# A two-helix minibinder against a Clostridium phospholipase C/D domain protein

The target was a phospholipase C/D domain-containing protein from Clostridium, possibly just one domain of it. The site was a largely helical surface mixing nonpolar, polar and positively charged side chains. The binder had 64 residues, forming two helices joined by a glycine-rich loop. All structures were computed, and every effect came from comparing predicted interfaces rather than from measurement.

Target sequence: MLMNTHILIAQNILRDVDVDFKISDKNFIYGNVKPDMVSKYKLKKHYLDESFDMIVNKIKKLASLSMYDFKKKFSVSRFSQELGVICHFICDFFCIPHSERWEFKHSMNKHVKYEKELASFAKTYTPSQDDFKIWGNMSVKFFLEEAHKLYRKRESYENDMQYAYFACRSIVKYISDCIARNTKAVYSEAIA

Starting binder: MRREEKIEDLKRELERLFRKIDKSGGGGSDELFKEAMKVAMELLDEIIEMSDDDSDRRRRRRRR

## The two helical faces

The first mutant changed S to G at position 55, where the helix 2 serine rested against the target's N109. Predicted binding was essentially unchanged. Glycine made no steady contact, and binder L44 lost touch with the target's M3, so neither contact seemed essential. The starting binder remained the best design so far.

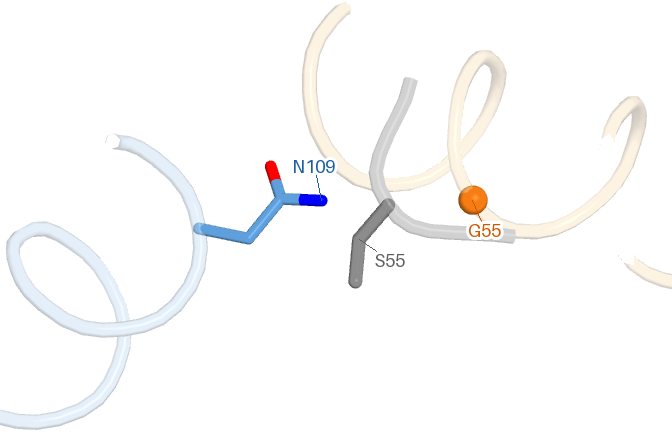
S to G at position 55 near target N109, with the old side chain in gray, the new one in orange and target residues in blue. In every panel, a dashed line is a polar contact in that particular model; the text follows the consensus of the predictions, so the two can differ.

In helix 1, I to L at position 21 replaced a side chain that lay against the target's Y30. This was predicted to destabilize the complex severely, and no reliable binding pose emerged. The two residues are equal in size, so isoleucine's branching close to the backbone may have mattered.

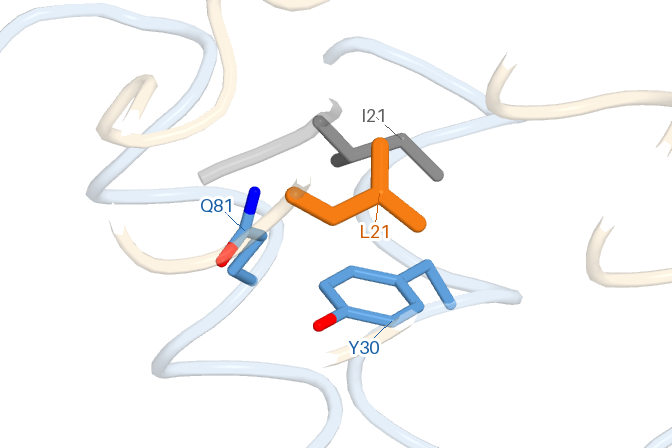
I to L at position 21, with target Y30 and Q81.

One turn away, F to L at position 18 removed a ring that spanned the target's Y30, K34 and M37. The mutant was predicted to bind far worse and could not be placed with confidence. Leucine was probably too small to cover all three.

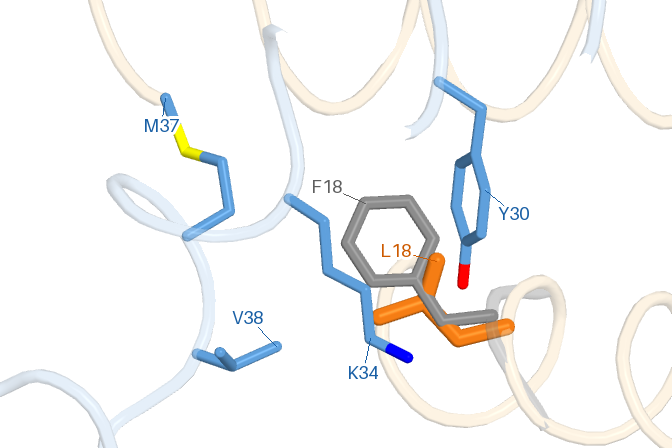
F to L at position 18, laid onto the earlier design's pose, with target Y30, K34, M37 and V38.

In helix 2, A to L at position 40 enlarged a residue that touched the target's M3. The substitution was computed to be highly unfavorable, leaving the pose uncertain. The space may have had room for little more than a methyl group.

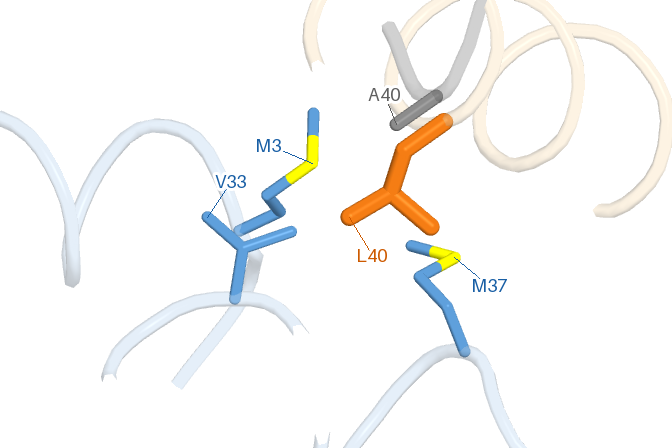
A to L at position 40, laid onto the earlier design's pose, with target M3, V33 and M37.

Further along, I to V at position 48 shortened a side chain that leaned on the target's K116. The computed effect was neutral. Valine still reached K116, while contacts elsewhere were traded: binder L43 and L44 gained the target's M37 and N4, respectively, and binder M41 and S55 lost M3 and N109. None of these substitutions was kept.

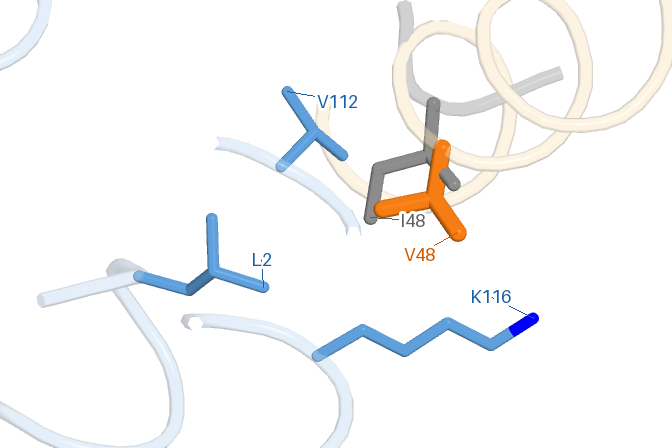
I to V at position 48, with target L2, V112 and K116.

## The connecting loop

The substitution G to T at position 26 altered a residue whose backbone hydrogen-bonded to the target's N27. It was expected to reduce affinity sharply and gave no trustworthy pose. Glycine allows backbone angles that other residues resist, and the loop may have needed them.

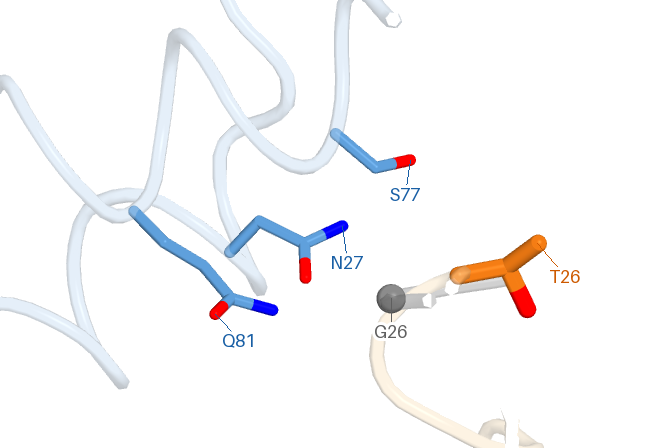
G to T at position 26, with target N27, S77 and Q81.

Nearby, S to Q at position 29 lengthened a side chain that only grazed the target's K26. The mutant was predicted to bind much worse, with no dependable placement. So faint a contact did not explain the loss, though serine may have helped shape the turn into helix 2.

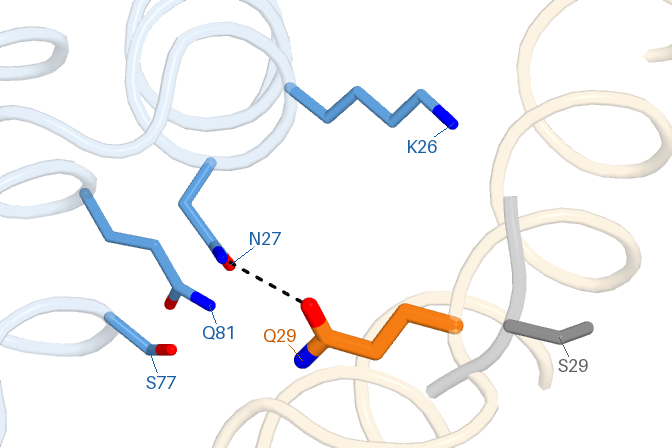
S to Q at position 29, with target K26, N27, S77 and Q81.

Next, G to N at position 26 replaced the same glycine that bonded to the target's N27. This was predicted to diminish binding, less drastically than threonine, and the pose was again uncertain. Asparagine tolerates glycine-like backbone angles better than threonine does, which may explain the milder loss. The starting loop was retained.

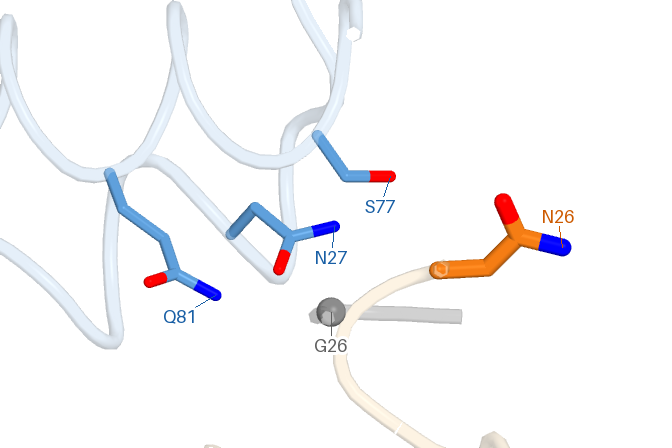
G to N at position 26, with target N27, S77 and Q81.

## The middle of helix 2

The substitution L to Y at position 43 replaced a leucine that just brushed the target's M37. It was predicted to boost binding greatly, and this mutant became the best design so far. The tyrosine settled against that methionine, a pairing that often works well because sulfur interacts favorably with aromatic rings. Elsewhere, the backbones of binder F18 and G26 gained hydrogen bonds to the target's Y30 and S77, respectively, and binder D22 nestled against Y30. Filling the space beside the methionine may have seated the whole binder more snugly.

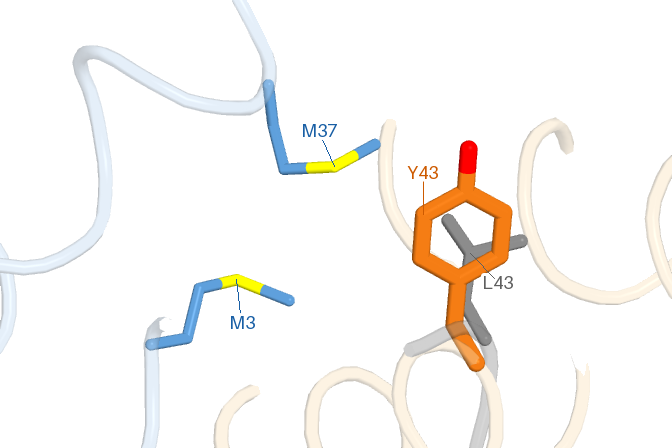
L to Y at position 43, with target M3 and M37.

With Y43 in place, L to Q at position 44 changed a residue touching the target's L2, M3 and N4. The substitution was predicted to stabilize the complex and was carried forward. Glutamine kept contact with L2 and M3 and hydrogen-bonded to the M3 backbone, which leucine's side chain could not do. That bond was a likely source of the gain, although other contacts shifted too. Binder M37 reached the target's M3 and binder I48 reached V112, while binder S51 left V112 and the recent D22 and G26 contacts disappeared.

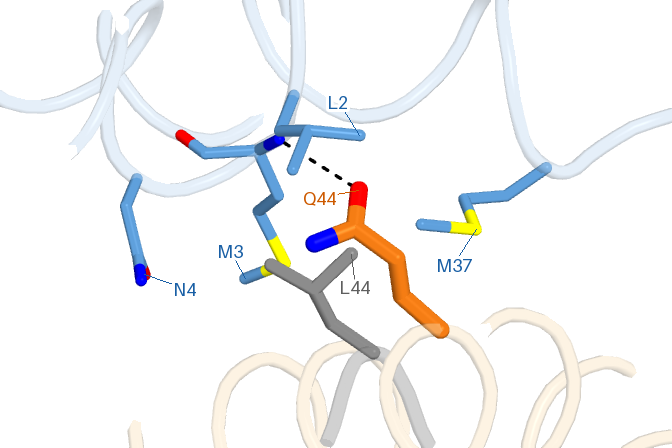
L to Q at position 44, with target L2, M3, N4 and M37.

## Charged side chains on both helices

On the design carrying Y43 and Q44, D to E at position 52 extended an acid that formed a salt bridge with the target's K116. Expected affinity stayed about level. Glutamate preserved the bridge, probably because the flexible lysine could meet either length.

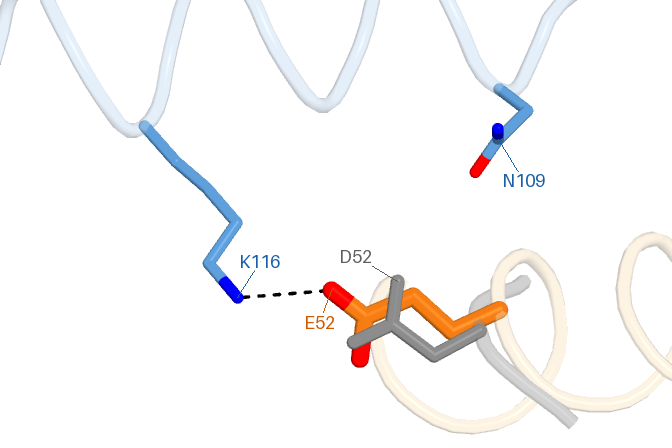
D to E at position 52, with target N109 and K116.

Near the end of helix 2, R to Y at position 62 replaced an arginine with no steady target contact. The change was computed to be neutral. Tyrosine found no lasting partner either, apparently being too far from the target.

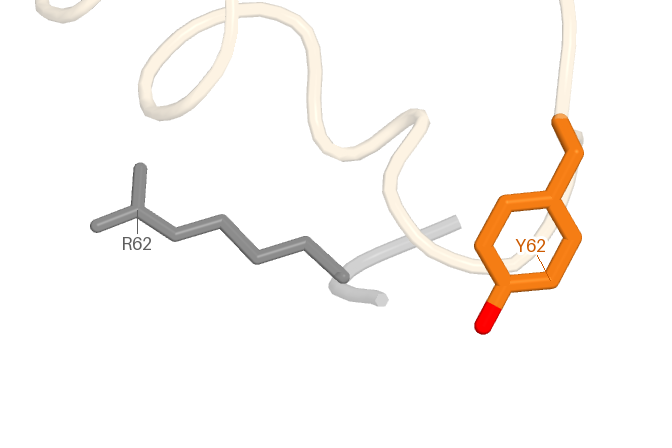
R to Y at position 62, with the old binder laid onto the new pose and no target residue close enough to draw.

In helix 1, K to R at position 11 exchanged another residue lacking a persistent contact. The mutant was predicted to bind about as well as before. Arginine kept the charge and likewise stayed unengaged, and binder S55 slipped off the target's N109 without evident cost. The best design so far kept D52, R62 and K11.

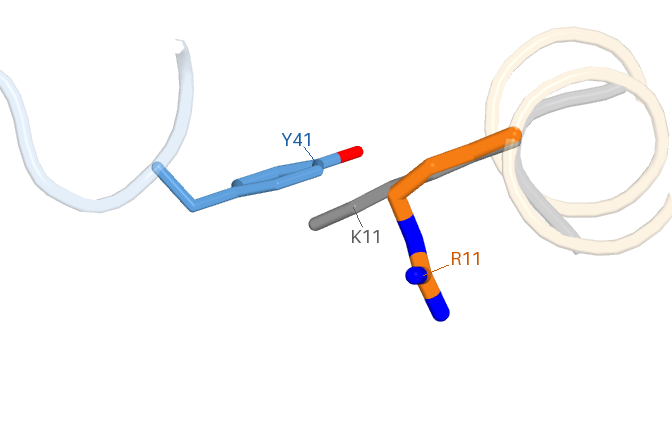
K to R at position 11, with target Y41.

## Around the target's Y30

The substitution F to L at position 18 was then made alongside Y43 and Q44. Here the phenylalanine touched the target's Y30, K34, M37 and V38, and its backbone hydrogen-bonded to Y30. The change was predicted to diminish binding heavily. Leucine still met Y30 and M37 but lost K34, V38 and the hydrogen bond. Binder D22 also lost its hydrogen bond to Y30, and binder M37 moved from the target's M3 and Y30 to I7. The broad ring seemed to support its neighbors' contacts as well as its own.

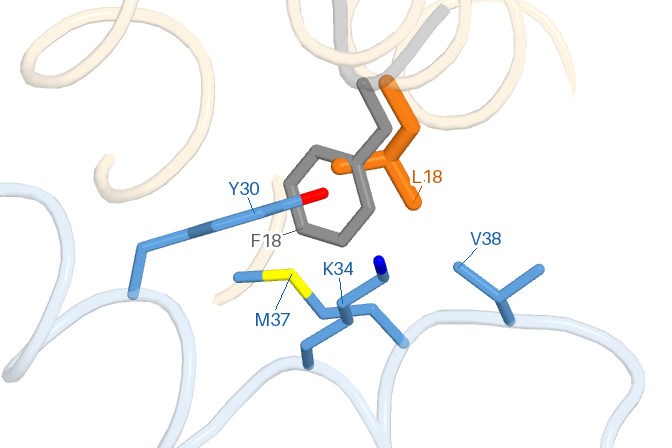
F to L at position 18, with target Y30, K34, M37 and V38.

Early in helix 2, F to M at position 33 removed a ring that sat against the target's K26, N27 and Y30. This was expected to reduce affinity greatly, and no convincing pose was found. A slender, flexible methionine probably could not replace that flat, rigid surface.

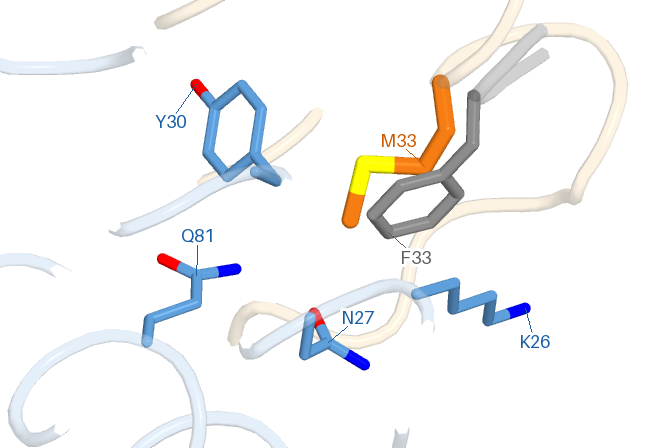
F to M at position 33, with target K26, N27, Y30 and Q81.

The substitution I to L at position 21 was also made with Y43 and Q44 present, where isoleucine still rested on the target's Y30. It was computed to be strongly unfavorable. Leucine kept that contact, while binder F33 shifted from the target's N27 toward I29. The contacts hardly explained so large a loss, but both results at this position suggested a need for isoleucine's shape. None of these three mutants was kept.

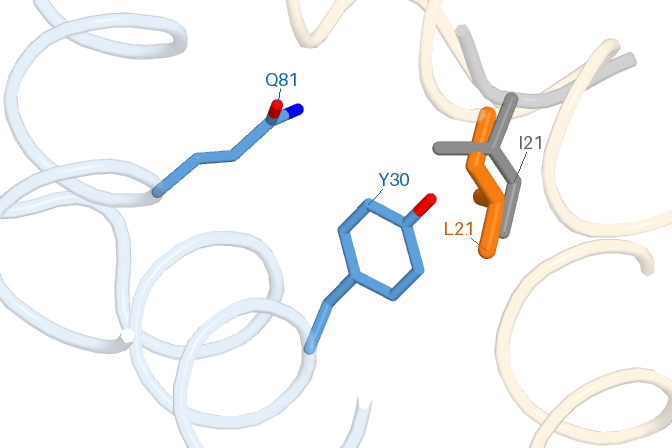
I to L at position 21, with target Y30 and Q81.

## What this target wants from a binder

The best design overall combined L to Y at position 43 with L to Q at position 44. It was predicted to bind far better than the starting binder, with a confidently modelled interface.

Final binder: MRREEKIEDLKRELERLFRKIDKSGGGGSDELFKEAMKVAMEYQDEIIEMSDDDSDRRRRRRRR

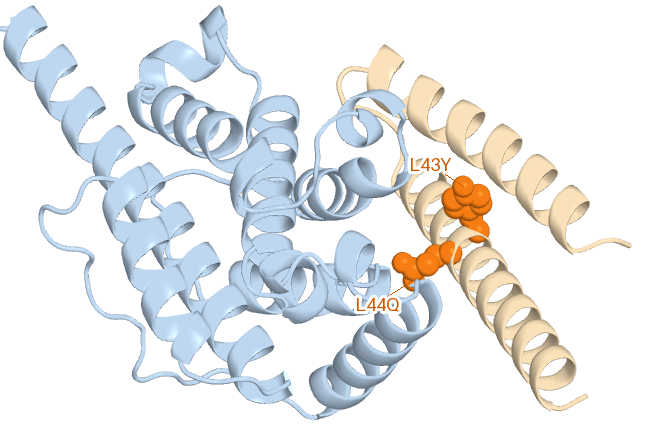
The final complex, with the target in pale blue, the binder in pale orange and the side chains that differ from the start as orange spheres.

The predictions favored enclosing the target's Y30 with phenylalanines at binder positions 18 and 33 and isoleucine at 21. Along helix 2, they favored a small residue at 40, tyrosine at 43 against the target's M37, and glutamine at 44 to bond with the target's M3 backbone. Binder D22, D30 and D52 formed salt bridges with the target's K34, K26 and K116, respectively, though only position 52 was varied, and it accepted either acid. Binder positions 11, 48, 55 and 62 tolerated the substitutions tried without gaining from them.

The predictions argued against replacing either phenylalanine with a nonaromatic side chain, swapping I21 for leucine, crowding position 40, or putting larger residues in place of the binder's loop residues G26 and S29.